Side-chain swaps in a minibinder against carbon monoxide dehydrogenase subunit G

The surface our binder covers on bacterial carbon monoxide dehydrogenase subunit G spans helices, strands and the loops between them, and it mixes hydrocarbon side chains with polar and charged ones. Facing it is a helical minibinder of 94 residues. Every structure and binding outcome here is a computed prediction, and nothing has been measured at the bench.

Here is the target: MELAGEHRFRAPRQAVWKALLDPEALREAIPGCEQLERIGEDAYSVTLKVGIAAIKGTYTGTVRIADQQPETSYRMLVTGEGKPGSVEGEAELQLSEDGDGTLVRYRGEVRARGAIARLGSRLLTGAAKLLIGQFFKGMESQLQRRPA

And here is the starting binder: SLESERQIQAFINELESELAKETDIEVRAADKLLIRFFKEPLRALKEARKKGLNYDAYQYAYGIKFLFFLLFLEPMVKELVKIEKAEEEAKSHH

Co-folded model of the target and the binder:
């Protein structure tokens, strides 16, 4: 399943690029978060607790940034492990100038099998665009609150 | 914003309608998991708005959580179906 969209930042491309590649400043804004920690060159550890229905557990993951073209594009490679097994995902982000702002276009892939494929992509795509948009909005707010 | 909360509620309503019509045990499990997932951020965003908490930080956090939830959704469906099937077998076993 493909998840694609865009978000316009009211910030210069260089500033948006730095914020996207160094989310550690954003970690401090997330309530109760021990979820994102730098573990190497262009790599981060993510920890999530899940308690949904009868399924409870801690899921851990690694985010790697690859194929960087400075201020222009990169790929994000995600792996995760939890009680039900391991998962993999990838996304590509591209930045371009849009007046005095920056347009970020994203495209990600989630392997859609079984129930996800039958559920229909319309519902998941709509939800994903909403929540991914909120993610970018939150990041833009943090970018604009830079330390004096 | 109130618009974000209305959109989340609309997705929950669509999922509940889908669940009411769905007979595939795995698709039903996916609907249940998605409904439960979206109810949490809806409640949290409403609380943050009413208490004057940092609404944008909550939106950011649930955006990240959703991305990872989406990656784990299919394995979670498999696990939930396994649990529910075991519960049904336990009920019919004397």
């Amino acid at each position: 399943m493909e998840l694609a969209g865009e978000h316009r930042f009211r910030a210069p491309r260089q500033a948006v690029w730095k914020a996207l590649l160094d989310p550690e400043a954003l970690r401090e804004a997330i309530p109760g978060c021990e979820q994102l920690e730098r573990i190497g060159e262009d790599a981060y550890s993510v920890t999530l607790k899940v308690g949904i229905a009868a399924i409870k557990g801690t899921y851990t993951g690694t985010v790697r940034i690859a194929d960087q073209q400075p201020e222009t594009s990169y790929r994000m490679l995600v792996t995760g492990e939890g009680k039900p097994g391991s998962v993999e995902g990838e996304a590509e982000l591209q930045l371009s100038e849009d007046g005095d702002g920056t347009l970020v276009r994203y495209r990600g892939e989630v392997r859609a099998r079984g129930a996800i494929a039958r559920l229909g992509s319309r519902l998941l795509t709509g939800a994903a665009k909403l929540l991914i948009g909120q993610f970018f909005k939150g990041m833009e707010s943090q970018l604009q609150r830079r330390p004096a | 914003s109130l618009e974000s909360e209305r959109q989340i509620q609309a997705f929950i309503n669509e999922l509940e309608s889908e669940l009411a019509k769905e007979t595939d045990i795995e698709v039903r499990a996916a609907d249940k998991l998605l409904i439960r997932f979206f109810k949490e951020p809806l409640r949290a965003l409403k609380e943050a708005r009413k208490k004057g908490l940092n609404y944008d930080a909550y939106q950011y956090a649930y955006g990240i959580k959703f991305l990872f939830f989406l990656l784990f959704l299919e394995p979670m469906v498999k696990e939930l179906v396994k649990i529910e099937k075991a519960e049904e077998e336990a009920k019919s076993h004397h």

Each trial alters the best design so far, which we call the current lead, and is compared with it. Swaps are always in the binder.

Trial 1. M76K, in helix 3, is predicted to impair binding severely. The methionine nestles against target V50, I55 and Y59, whereas the lysine variant cannot be placed on the target with confidence. The likely cost is burying a positive charge among hydrophobic neighbours.

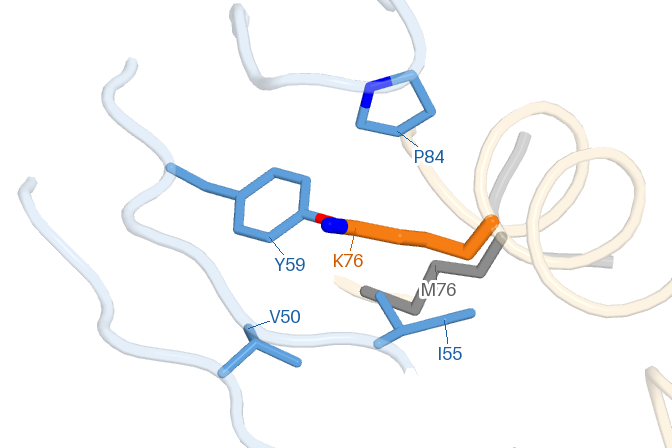
M76K, overlaid on the earlier pose near target V50, I55 and Y59, with the old side chain gray, the new one orange and target residues blue. In every panel, a dashed line is a polar contact in that particular model; the text counts only contacts that most of the models share.

Trial 2. With F68Y, also in helix 3, predicted binding is essentially unchanged. Both rings touch target V46 and L48, and tyrosine trades target V63 for V78. These strands seem to tolerate a hydroxyl without rewarding it, so we keep phenylalanine.

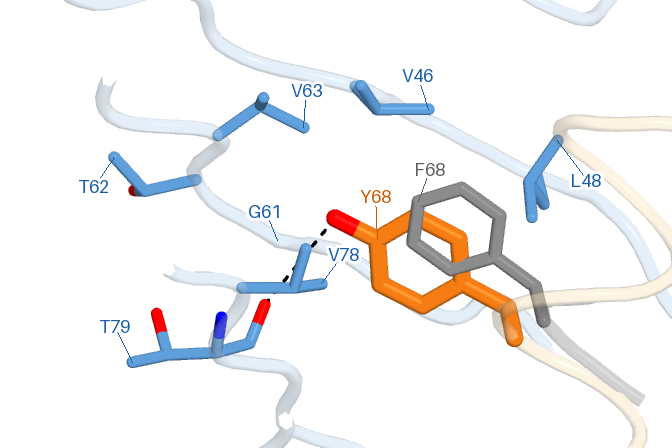
F68Y among target V46, L48, V63 and V78.

Trial 3. E14R and E18V, together in helix 1, come out about level in the prediction. Position 14 gives up its salt bridge to target R122 and now only grazes target L123, while the valine reaches that leucine from a previously idle position. A loss and a gain may cancel, but we cannot separate them.

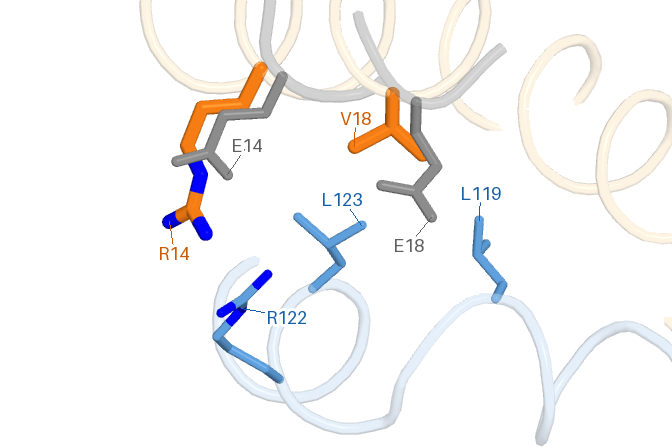
E14R and E18V beside target L119, R122 and L123.

Trial 4. F66L, in helix 3, makes little difference to predicted binding. Phenylalanine meets target A127, A128 and L131, and leucine retains only L131. Binder L70 picks up target A128, which suggests that a neighbour can cover for the missing ring.

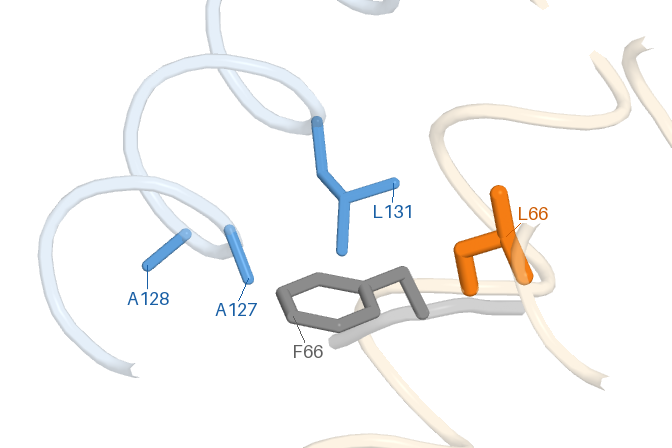
F66L with target A127, A128 and L131.

Trial 5. L71F is expected neither to help nor to hurt. This helix 3 position keeps target V78 and V87, and the ring extends to target G89 and V110. There is apparently room for a larger hydrophobic group, but touching more surface brings no clear benefit.

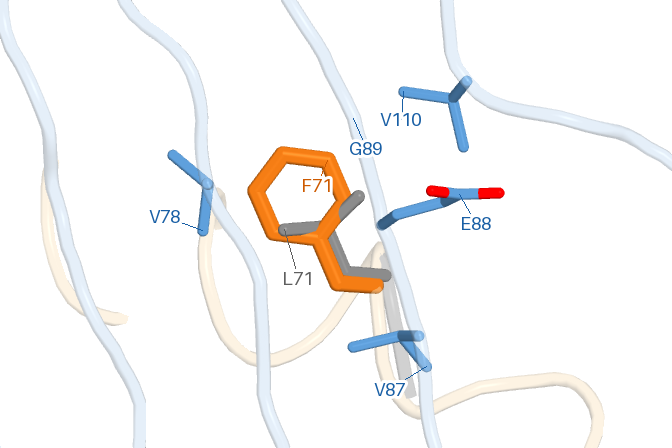
L71F facing target V78, V87, G89 and V110.

Trial 6. Predicted binding stays about the same with F68L. Leucine holds on to target V46 and L48, and meets target T60 and G61 in place of V63. Taken with the tyrosine result, this suggests that hydrophobic bulk suffices here, with or without a ring.

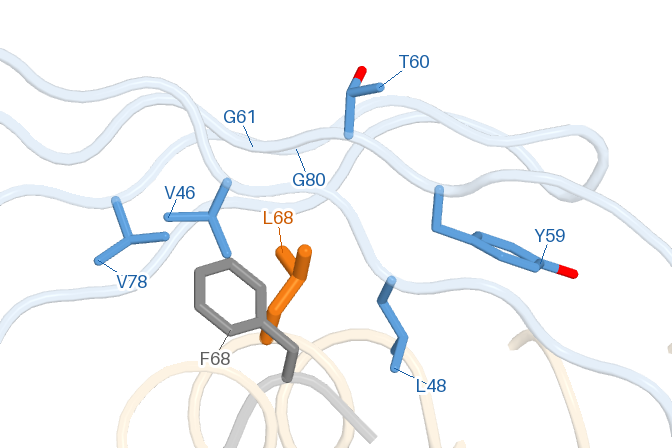
F68L near target V46, L48, T60 and G61.

Trial 7. E79Q, late in helix 3, leaves predicted binding much as it was. Glutamate and glutamine both lean on target I55, so the contact probably depends on their similar shape more than on charge.

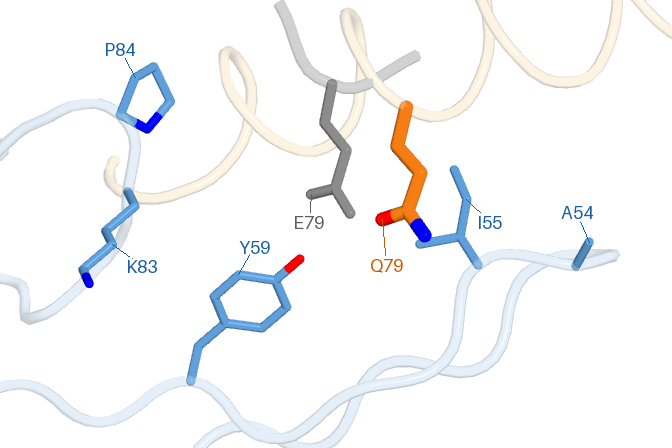
E79Q alongside target A54, I55 and Y59.

Trial 8. L71E comes out far behind in the prediction. Leucine lies against target V78 and V87, but with glutamate no reliable bound arrangement emerges. Since phenylalanine is tolerated here, the likely trouble is stripping water from a carboxylate that the valines cannot hydrogen-bond to.

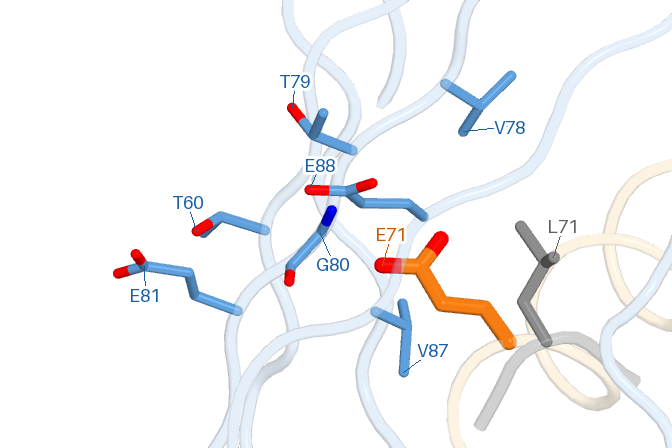
L71E, overlaid on the earlier pose, near target V78, G80 and V87.

Trial 9. Q7R in helix 1, paired with L34Y in helix 2, is expected to hurt binding. The original residues touch target L130 and L124, respectively. The variant's placement is too uncertain to show new contacts or to blame either swap. The starting design remains the current lead.

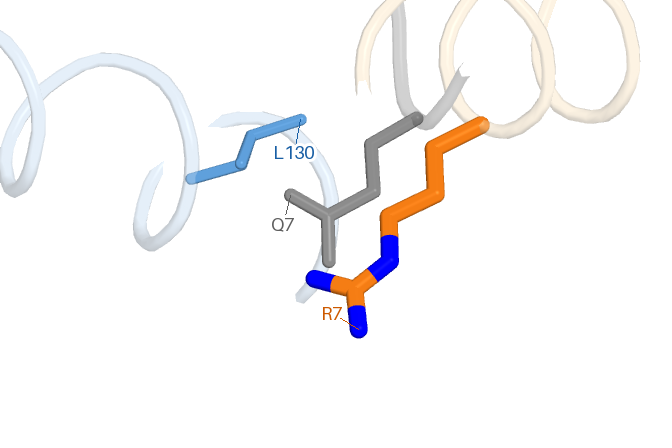
Q7R next to target L130.

Trial 10. D31I and R36A, both in helix 2, are predicted to improve binding. Aspartate hardly reaches target L119, while isoleucine settles against it. Alanine keeps the arginine's contact with target I52, though not with A53. Both swaps remove charge beside hydrophobic target residues, a plausible benefit that we cannot assign to either alone. The pair is carried forward in the current lead.

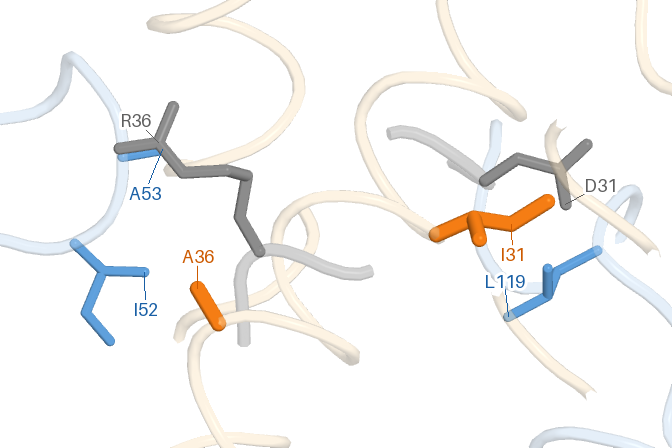
D31I and R36A with target I52, A53 and L119.

Trial 11. F38M, in helix 2, roughly ties with the current lead in the prediction. The ring spans target A127, L130 and L131, whereas methionine touches only L131. The contacts do not explain why the smaller footprint costs so little. Phenylalanine stays.

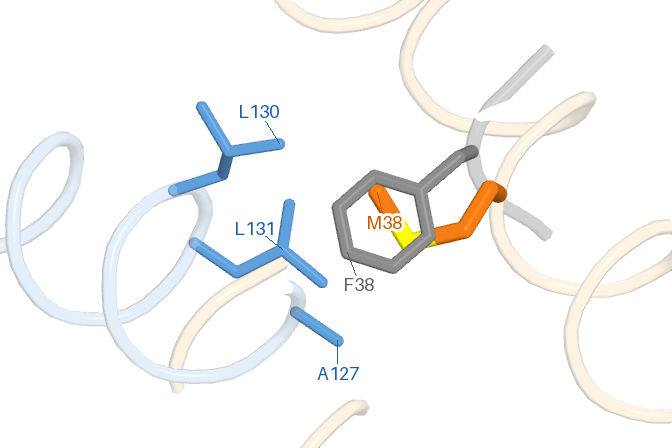
F38M beside target A127, L130 and L131.

Trial 12. Predicted binding is reduced by E74M, in helix 3. In the current lead, glutamate rests on target G114 and hydrogen-bonds to the backbone of target A115. Methionine touches target I116 instead, and that nonpolar contact may not repay the lost bond.

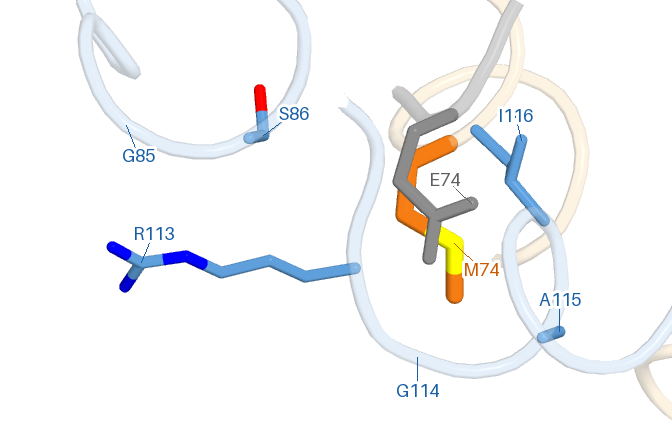
E74M near target G114, A115 and I116.

Trial 13. E18L, in helix 1, falls behind in the prediction. In the current lead, this glutamate forms a salt bridge with target R122 and touches target L123. Leucine keeps only the latter contact, so the lost charge pair is a likely cause. In trial 3, E18 had no steady bridge to lose, which may be why valine was tolerated, although E14R clouds the comparison.

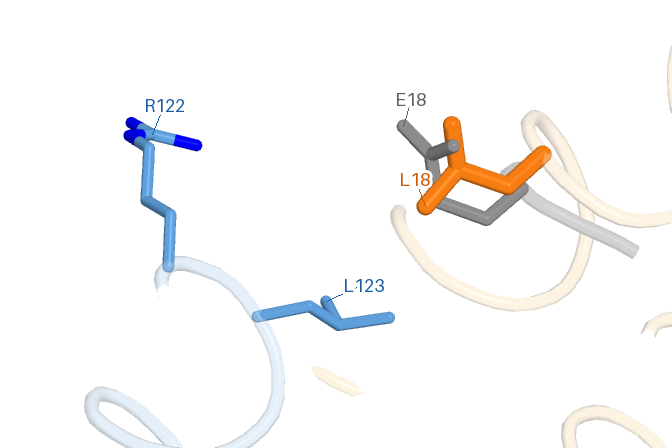
E18L with target R122 and L123.

Trial 14. D56G, near the start of helix 3, is predicted to improve binding greatly. Aspartate hydrogen-bonds to target S141, which glycine scarcely brushes. Elsewhere, though, binder N54 gains a hydrogen bond to target Q142, and binder L67 and L70 reach target I132 and A128, while some other contacts lapse. Removing the side chain may let the helix seat better. G56 joins the current lead.

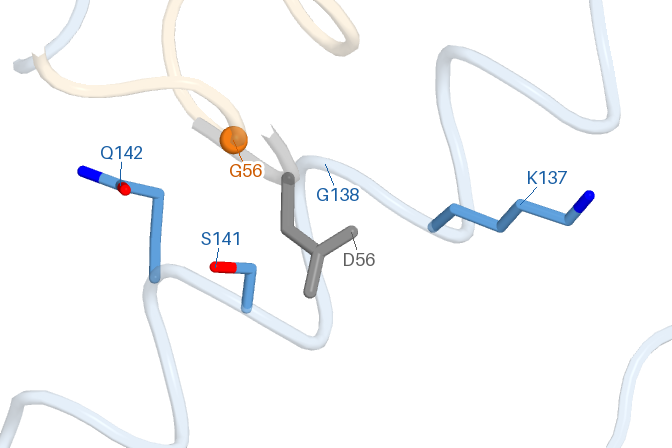
D56G near target G138, S141 and Q142.

Trial 15. With N54E, in the loop before helix 3, and L73M, within that helix, predicted binding is sharply reduced. Position 54 loses its hydrogen bond to target Q142, while methionine touches target I116 just as leucine does. The contacts newly made by binder L67 and L70 also vanish. Suspicion falls on N54E, but neither swap is tested alone.

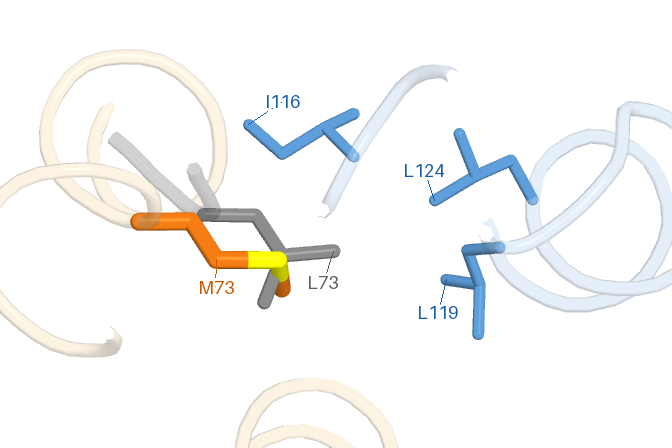
L73M among target I116, L119 and L124.

Trial 16. F66G, in helix 3, comes out ahead in the prediction. In the current lead the ring touches target I52 and L131, and glycine keeps only a faint contact with L131. Farther off, binder N54 gains a hydrogen bond to target E28 and a contact with target R145. Since leucine made no difference here in the starting design, perhaps only removing the whole side chain lets the binder resettle, though the local contacts do not explain the gain. We keep the swap.

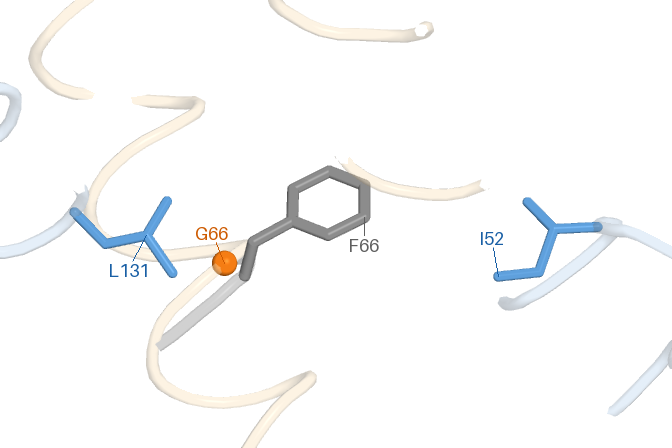
F66G with target I52 and L131.

The best design overall carries D31I, R36A, D56G and F66G. It comes out far ahead of the start in the prediction, with a confidently modelled interface.

Here is its sequence: SLESERQIQAFINELESELAKETDIEVRAAIKLLIAFFKEPLRALKEARKKGLNYGAYQYAYGIKGLFFLLFLEPMVKELVKIEKAEEEAKSHH

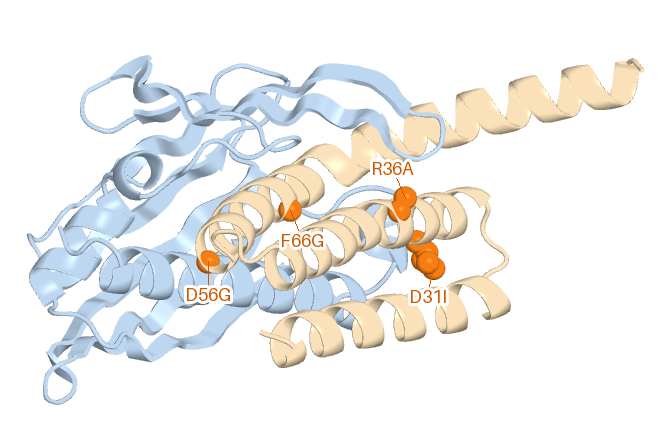
The final complex, with the target pale blue, the binder pale orange and the side chains that differ from the start as orange spheres.

So what does this target want? The predictions favor a hydrophobic stretch of helix 3, with binder F68, L71, F72 and M76 against the target's strands. Positions 68 and 71 accept either leucine or an aromatic ring. On helix 2, they favor nonpolar I31 and A36, taken as a pair, facing target L119 and I52.

Around that core, they favor keeping binder E18 for target R122, E74 near the backbone of target A115, and probably N54 for target Q142 and E28. At binder positions 56 and 66 they favor glycine, even at the price of direct contacts. What they count against is lysine at 76, glutamate at 71, a hydrophobic replacement for an engaged glutamate at 18 or 74, and the pairings of Q7R with L34Y and N54E with L73M.